# Substitutions at an antibody interface with a DUF5615 domain-containing protein

The target was a bacterial DUF5615 domain-containing protein: MKLLLDQNISRKLVKKLQNLFPETNHVYLLGLQIASDEEVWNYARNNNFIIVTQDSDFYERSLVYGYQVKIIWLRTGNTTTQNIEQILIKHHKDILMLEKDETLGCLQIY

The starting antibody Fv, with heavy (H:) and light (L:) chains each numbered sequentially, was: VH: QVQLQESGPGLVKPSETLSLTCTVSGFSVSDAGIHWVRQAPGKGLEWLGVITSRGYTVYNTPFTSRLTISVDTSKNQFSLKLSSVTAADTAVYYCARIGKGFTMHWGQGTLVTVSS VL: EIVLTQSPDFQSVTPKEKVTITCRASQSVEKYLHWYQQKPDQSPKLLIKHANKLESGIPSRFSGSGSGTDFTLTINSLEAEDAATYYCQQNWSEFLTFGQGTKLEIK

A model of the two together, with the target as the first chain:
């Protein structure tokens, strides 16, 4: 499973998540920090990333494009990097299901 | 049960603005895109654009200068405005919902005639 | 823009016969190809989603196949009620497109 962390999520999580989510990356580390949402979406699609975001913008795209890119939408509000780490680890099995099940497009985590 | 209903005037004069409303019920508007599709008499289906409840909007390229799609989530209403209409814009106009797992629901459609 | 080309444009068919309708995409849409039926004065009705998945409530005589650029809708034993216009539609690209339609009539 490859996660692509959006710019509003700490890039420190890349290293912390390597055990469960090998090949996880961050838009900043890929030089996409000023890219449009469409450019980030296309990169994720072409490279088989699951986008992790705190904003609704990628979820909105997934409603239109039939789950070409899988989305993890963190609906936690303002929270710590440590809490985001624990949330992603806790939901590891749900993320596996999201990746494998063609009928699933977005995992919303509150 | 999911329902979509188009409404608006059936007759519009050339050069004026065509204005339609799609009223929806039976689903959460936050979990779907609302599409607008039209069909000229005896012709095929033509996709106009899509909007989500948060305002994410895509317009089909030929319509980008004339088309506005909007949402009022407090009323569960989606609106379409097409400016500078001609006889070529005479069609049945549909709103349609595509939801999770590609579930598809169509309104009944409304005929709009552009005529003097 | 992804152009969908259906074949044939029109077909007159005897009841109980097998009917095939094809849809070709100008570029790959993977499996993001769907089939609709439209009867006169009615809204389109989804038959097949994601190339080969039958929508709930649709008779099993309808089936779909294909991926990438070449797709087929099959009606294995045509019934009189199947006289309609059929459309393919893709949602792979940012802009959704429909095929031009295939009209089936009963002989």
């Amino acid at each position: 499973m490859k996660l692509l962390l959006d710019q509003n999520i700490s890039r420190k999580l890349v290293k912390k998540l390597q055990n469960l989510f090998p090949e996880t990356n961050h838009v900043y580390l890929l030089g996409l920090q000023i890219a449009s949402d469409e450019e980030v979406w296309n990169y994720a699609r072409n490279n088989n990333f699951i986008i992790v975001t705190q904003d609704s913008d990628f979820y909105e795209r997934s409603l239109v494009y039939g789950y070409q890119v899988k989305i993890i939408w963190l609906r936690t509000g303002n929270t710590t990097t440590q809490n985001i780490e624990q949330i992603l680890i806790k939901h590891h099995k749900d993320i596996l299901m999201l990746e494998k099940d063609e009928t699933l497009g977005c995992l919303q985590i509150y | 049960q999911v329902q979509l209903q188009e409404s608006g005037p059936g007759l519009v004069k050339p050069s004026e603005t065509l204005s339609l409303t799609c009223t929806v019920s039976g689903f959460s508007v936050s979990d779907a895109g609302i599409h607008w599709v039209r069909q000229a008499p005896g012709k095929g289906l033509e996709w106009l654009g899509v909007i989500t409840s948060r305002g994410y909007t895509v317009y089909n390229t030929p319509f980008t200068s004339r088309l506005t799609i909007s949402v009022d989530t407090s009323k569960n209403q989606f609106s379409l405005k097409l400016s500078s209409v001609t006889a070529a814009d005479t069609a049945v106009y549909y709103c349609a919902r595509i939801g999770k797992g590609f579930t598809m629901h169509w309104g009944q459609g409304t005929l709009v005639t552009v005529s003097s | 823009e992804i152009v969908l080309t259906q074949s044939p444009d029109f077909q007159s068919v005897t009841p109980k016969e097998k009917v095939t309708i094809t849809c070709r995409a100008s570029q790959s849409v993977e499996k993001y190809l769907h089939w609709y039926q439209q009867k006169p004065d009615q809204s389109p009705k989804l038959l097949i989603k994601h190339a080969n998945k039958l929508e709930s409530g649709i008779p099993s005589r309808f089936s779909g196949s294909g991926s990438g650029t070449d797709f087929t809708l099959t009606i294995n034993s045509l019934e009189a009620e199947d006289a309609a216009t059929y459309y393919c539609q893709q949602n792979w690209s940012e802009f959704l497109t429909f095929g031009q339609g295939t009209k089936l009539e009963i002989k």

All structures and outcomes described here were computed, and none was measured in an experiment.

## The light-chain edge near target Glu102

The first variant carried glutamate in place of L:Lys53, in CDR-L2, and computed binding went up. The lysine had formed a salt bridge with target Glu102, whereas the glutamate found no lasting partner. Elsewhere, L:Asn91 gained a hydrogen bond to the backbone of target Val64, but the contacts did not explain why giving up a salt bridge helped. This variant became the running best.

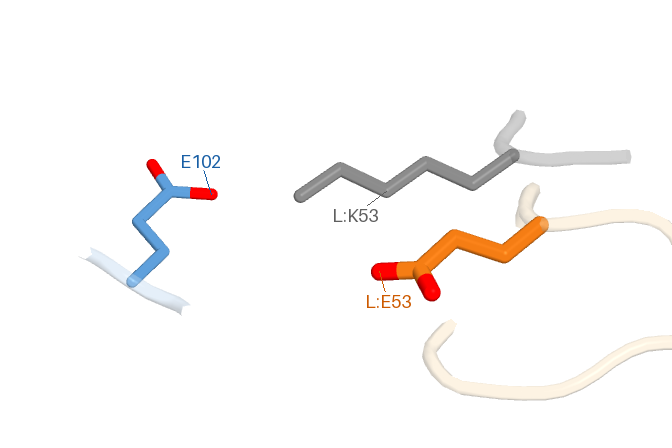
Glutamate in place of L:Lys53 beside target Glu102, with the old side chain in gray, the new one in orange and the target in blue. The close-ups each come from a single predicted structure, whose polar contacts are dashed; the discussion ignores those that don't recur across predictions.

## The loops around the target helix bearing Leu63 and Val64

Tyrosine in place of H:Ser30, tryptophan in place of H:Gly33, valine in place of H:Lys100 and isoleucine in place of L:Asn91 were together predicted to weaken binding severely. The small CDR-H1 residues had grazed target Leu63, the lysine had rested on Tyr59, and the asparagine had hydrogen-bonded to Val64 and Gln68. The variant could not be placed reliably on the target, so crowding by the tryptophan was only one possible cause.

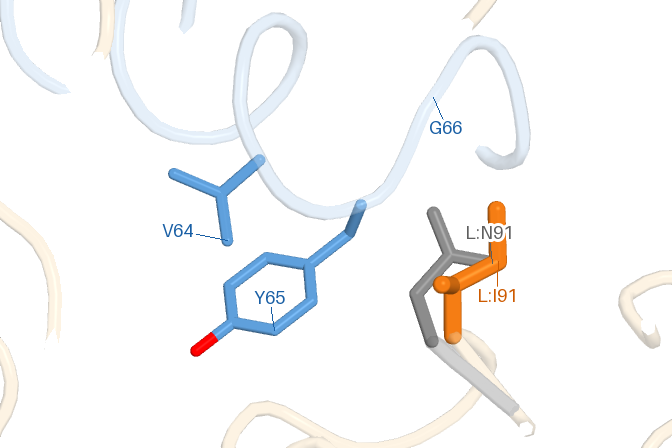
Isoleucine in place of L:Asn91, overlaid on the earlier pose with target Val64, Tyr65 and Gly66.

A variant with phenylalanine in place of H:Tyr56, valine in place of L:Asn91 and isoleucine in place of L:Leu96 left computed binding about level. The CDR-H2 ring still covered target Glu60, Arg61 and Val64 and now reached Tyr65, against which the isoleucine also packed, as leucine had. Valine lost the side-chain hydrogen bond to Val64 but kept its backbone bond to Gln68. Similar shapes probably preserved the fit, and the running best was retained.

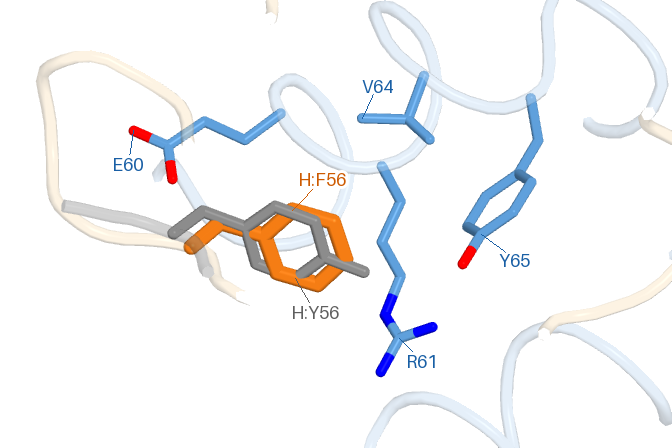
Phenylalanine in place of H:Tyr56, with target Glu60, Arg61, Val64 and Tyr65.

With phenylalanine in place of both H:Asp31 and H:Ala32, and asparagine in place of H:Arg54, computed binding went down sharply. The aspartate's hydrogen bond to target Tyr59 disappeared, and both rings only skimmed the surface. The asparagine hydrogen-bonded to Glu60 but lacked the arginine's reach to Ser56. The antibody also shifted and lost light-chain hydrogen bonds to Val64 and Gln68, suggesting that the disturbance spread across the interface.

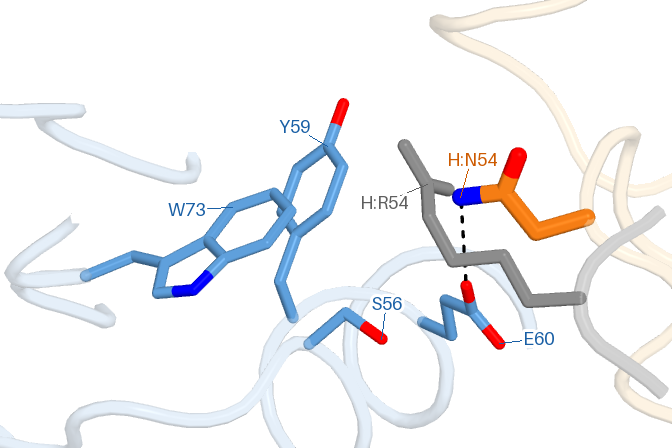
Asparagine in place of H:Arg54, with target Ser56, Tyr59, Glu60 and Trp73.

Tyrosine in place of H:Val50, combined with asparagine in place of both H:Thr52 and L:Trp92, was predicted to destabilize the complex greatly. The valine had packed against target Val64, the threonine had hydrogen-bonded to Glu60, and the tryptophan had lain against Arg45 and Gln68. No dependable arrangement emerged, perhaps because supports on both chains were altered at once.

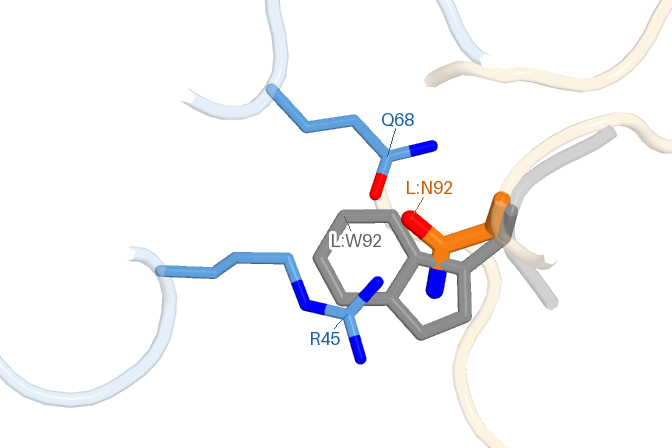
Asparagine in place of L:Trp92, superimposed on the earlier pose with target Arg45 and Gln68.

Alanine in place of H:Gly33, glycine in place of H:Ser53, proline in place of H:Lys100 and tyrosine in place of L:Trp92 were jointly predicted to strengthen binding. The alanine's methyl group packed against target Leu63, which glycine had scarcely reached. In CDR-H3, proline met Tyr67 and Thr103, whereas lysine had met Tyr59. The tyrosine kept the tryptophan's contacts with Arg45 but not Gln68, and position H:53 stayed clear of the target.

The antibody settled differently, with L:Asn91 now bonding to the backbone of target Tyr65. Closer nonpolar packing may have contributed, although no single substitution could be credited. All four passed into the running best.

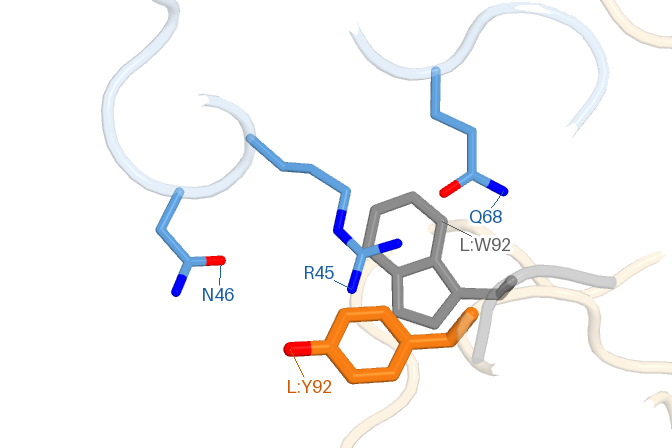
Tyrosine in place of L:Trp92, with target Arg45, Asn46 and Gln68.

## The flanks of the helix and the rim at target Asn46

Aspartate in place of H:Ser28, glutamate in place of H:Asp31 and aspartate in place of L:Glu94 were predicted to be tolerated without benefit, and were not kept. Position H:28 remained out of contact. The longer acid at H:31 hydrogen-bonded to target Gln108 as well as Tyr59, but stopped packing against the latter. The shorter acid at L:94 lost its packing against Tyr65 and sat near the similarly charged target Glu38. Gains and losses may have cancelled.

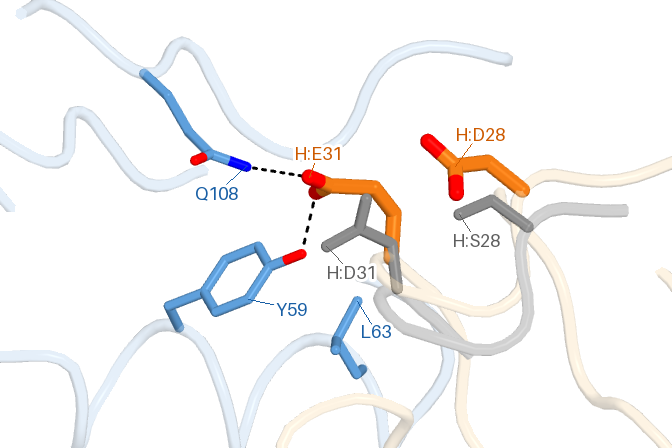
Glutamate in place of H:Asp31 and aspartate in place of H:Ser28, with target Tyr59, Leu63 and Gln108.

The next variant combined asparagine in place of H:Thr52, lysine in place of H:Tyr56, glutamine in place of L:Asn91 and tyrosine in place of L:Glu94, and was predicted to be highly damaging. Position H:52 lost its hydrogen bond to target Glu60 and its packing against Leu63. The lysine formed a salt bridge with Glu60 but gave up the ring's contact with Val64. Because both light-chain positions kept their hydrogen bonds, CDR-H2 was the likelier source of the loss.

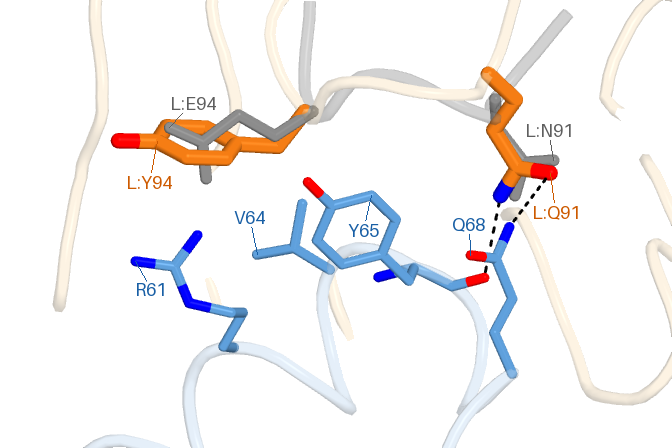
Tyrosine in place of L:Glu94 and glutamine in place of L:Asn91, with target Arg61, Val64, Tyr65 and Gln68.

Tried alone, aspartate in place of L:Glu94 left computed binding essentially unchanged and was set aside. The residue lost its packing and backbone hydrogen bond with target Tyr65. Meanwhile, H:Ala33 and H:His35 engaged Val64, which may have compensated.

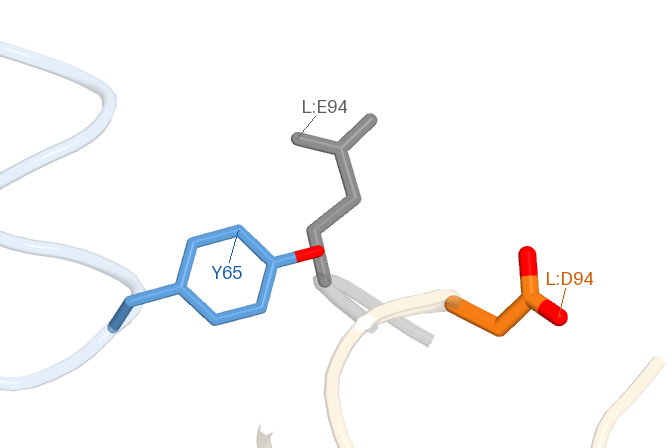
Aspartate in place of L:Glu94 beside target Tyr65, with the old binder overlaid on the new pose.

Glutamine in place of L:Glu30, in CDR-L1, was predicted to be neutral and was not adopted. The amide hydrogen-bonded to target Asn46, which the acid had only brushed. Such peripheral bonds often contribute little because they replace bonds to water.

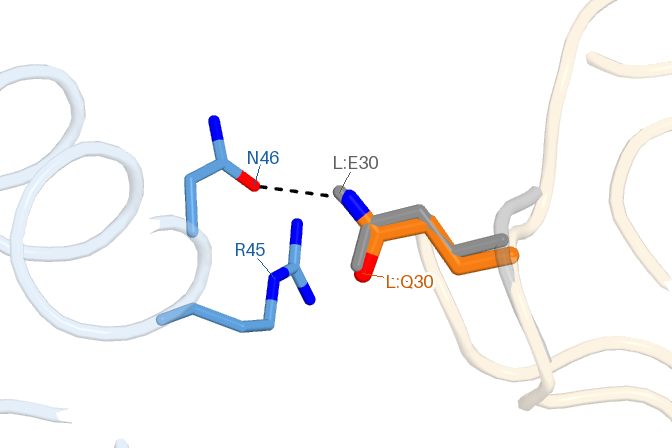
Glutamine in place of L:Glu30, with target Arg45 and Asn46.

Glutamate in place of H:Asp31, proline in place of L:Phe95 and phenylalanine in place of L:Leu96 were predicted to boost binding. In the running best, the leucine had made no persistent contact, whereas the larger ring reached from CDR-L3 to target Val64 and Tyr65. Position L:95 touched the target neither before nor after, although neighbouring L:Glu94 gained a hydrogen bond to Tyr65. H:Glu31 lost the aspartate's bond to Tyr59 and made only glancing contacts. The new hydrophobic packing was a plausible cause but was not tested separately, and all three substitutions were carried forward.

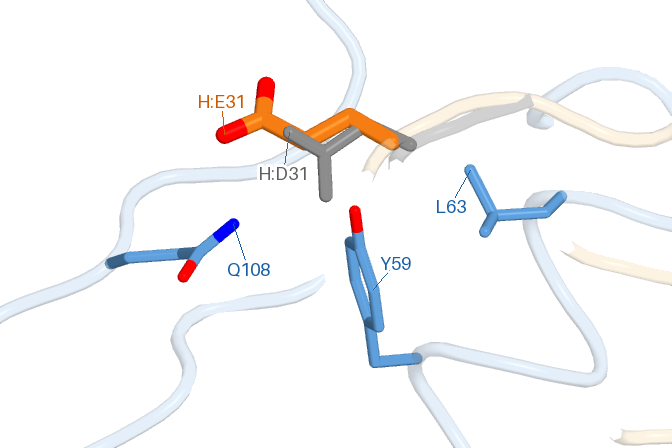
Glutamate in place of H:Asp31, with target Tyr59, Leu63 and Gln108.

## The hydrophobic centre and the adjoining target loops

Tyrosine in place of H:Ala33 was predicted to diminish binding drastically. Alanine had fitted against target Leu63, and with tyrosine no credible bound structure was obtained. Together with the earlier tryptophan-containing variant, this suggested room for a methyl group but not an aromatic ring.

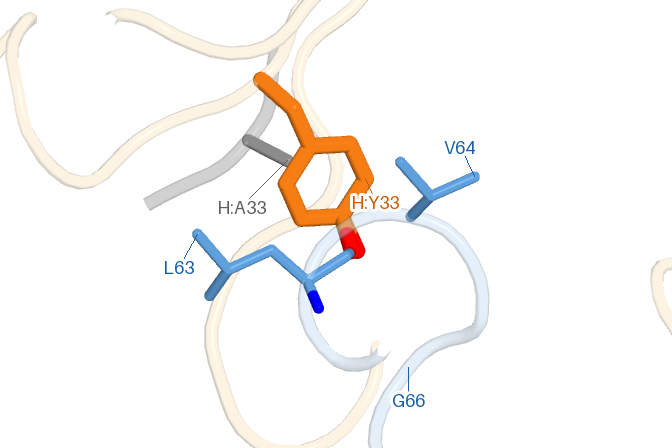
Tyrosine in place of H:Ala33, with target Leu63, Val64 and Gly66.

With methionine in place of L:Ser93, computed binding held steady and the running best stood. Serine had grazed target Tyr65, and methionine merely extended that light contact to Glu38, apparently finding no pocket to fill.

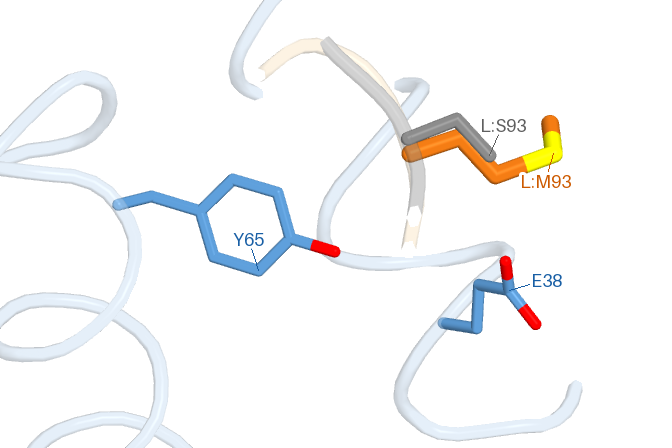
Methionine in place of L:Ser93, with target Glu38 and Tyr65.

Glutamine in place of L:Glu30, now tried on the updated running best, again made no appreciable difference to computed binding. A passing contact with target Asn46 once more became a hydrogen bond, and the substitution was not kept.

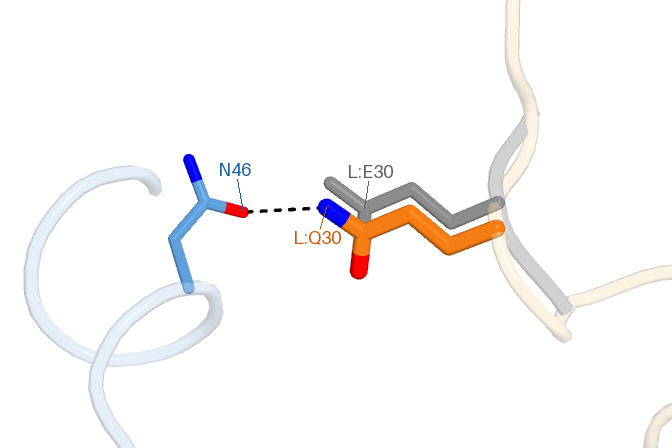
Glutamine in place of L:Glu30, beside target Asn46.

Glycine in place of L:Tyr32 was predicted to weaken binding. The ring had packed against target Arg45 and Gln68, and glycine reached neither. The backbone hydrogen bonds from L:Asn91 to Gln68 and from L:Tyr92 to Arg45 also vanished, implying that this CDR-L1 tyrosine helped to seat CDR-L3.

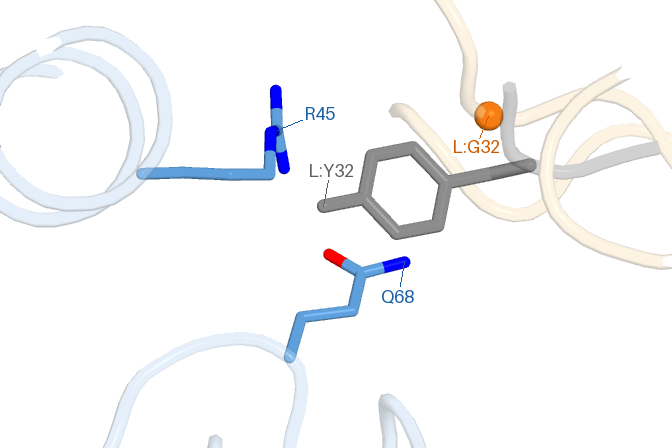
Glycine in place of L:Tyr32, with target Arg45 and Gln68.

Valine in place of H:His35, threonine in place of both H:Pro100 and L:Phe96, and proline in place of L:Glu94 sent computed binding steeply down. L:Thr96 lost the ring's packing against target Val64 and Tyr65, while L:Pro94 packed against Glu38 and Tyr65 without the former hydrogen bonds. H:Val35 fell out of contact, H:Thr100 kept Tyr67 but lost Thr103, and adjacent H:Gly101 lost its backbone bond to Glu102. The damage may therefore have been shared between CDR-H3 and CDR-L3.

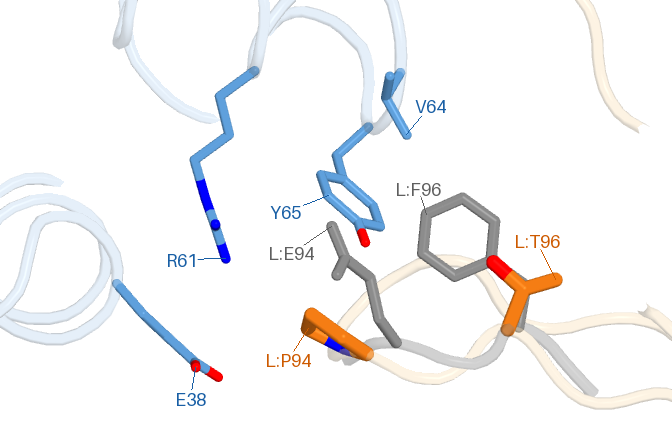
Proline in place of L:Glu94 and threonine in place of L:Phe96, with target Glu38, Arg61, Val64 and Tyr65.

Asparagine in place of H:Glu31, valine in place of H:Pro100 and tryptophan in place of L:Tyr92 were predicted to be tolerated, with no net gain, and were not adopted. Asparagine restored a hydrogen bond to target Tyr59, and tryptophan met Arg45 as tyrosine had. Valine extended the proline's packing to Leu104 and Gly105, perhaps offsetting the lost backbone bond between H:Gly101 and Glu102.

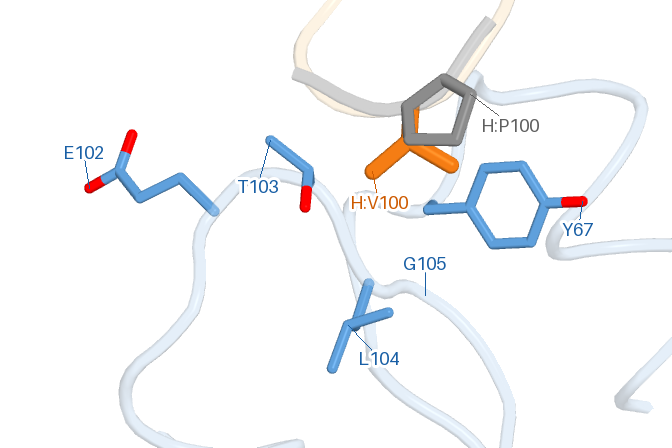
Valine in place of H:Pro100, with target Tyr67, Glu102, Thr103, Leu104 and Gly105.

## The interface as a whole

The best design overall carried H:Glu31, H:Ala33, H:Gly53, H:Pro100, L:Glu53, L:Tyr92, L:Pro95 and L:Phe96. Its computed binding was far above that of the starting antibody, and its interface was predicted with confidence.

Its sequence was: VH: QVQLQESGPGLVKPSETLSLTCTVSGFSVSEAAIHWVRQAPGKGLEWLGVITGRGYTVYNTPFTSRLTISVDTSKNQFSLKLSSVTAADTAVYYCARIGPGFTMHWGQGTLVTVSS VL: EIVLTQSPDFQSVTPKEKVTITCRASQSVEKYLHWYQQKPDQSPKLLIKHANELESGIPSRFSGSGSGTDFTLTINSLEAEDAATYYCQQNYSEPFTFGQGTKLEIK

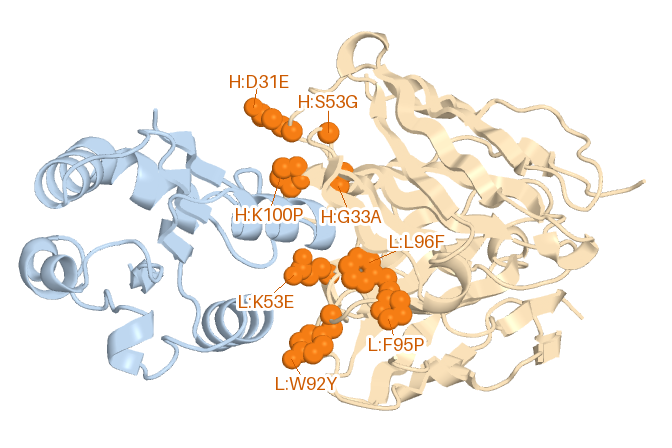
The whole final complex, with the target in pale blue, the binder in pale orange and side chains that differ from the start as orange spheres.

The predictions favored a close nonpolar fit around target Leu63, Val64 and Tyr65, with a small residue at H:33, valine at H:50 and aromatic rings at H:56 and L:96. Beside this patch, target Glu60 was met by a hydrogen bond from H:Thr52 and a salt bridge from H:Arg54. Proline or valine at H:100 suited target Tyr67 and Thr103, while L:Tyr32, an aromatic residue at L:92 and hydrogen bonds from L:Asn91 held the surface around Arg45 and Gln68. Of these preferences, only those at H:33 and L:32 were tested by single substitutions.

The predictions argued against bulk at H:33 and against removing the ring at L:32. Less directly, they disfavored disrupting the CDR-H2 contacts or putting a small polar residue at L:96. Extra polar contacts at the rim offered little, and glutamate was preferred to lysine at L:53 despite nearby target Glu102, so the modelled complex appeared to depend more on fit at its centre than on charge pairing at its edge.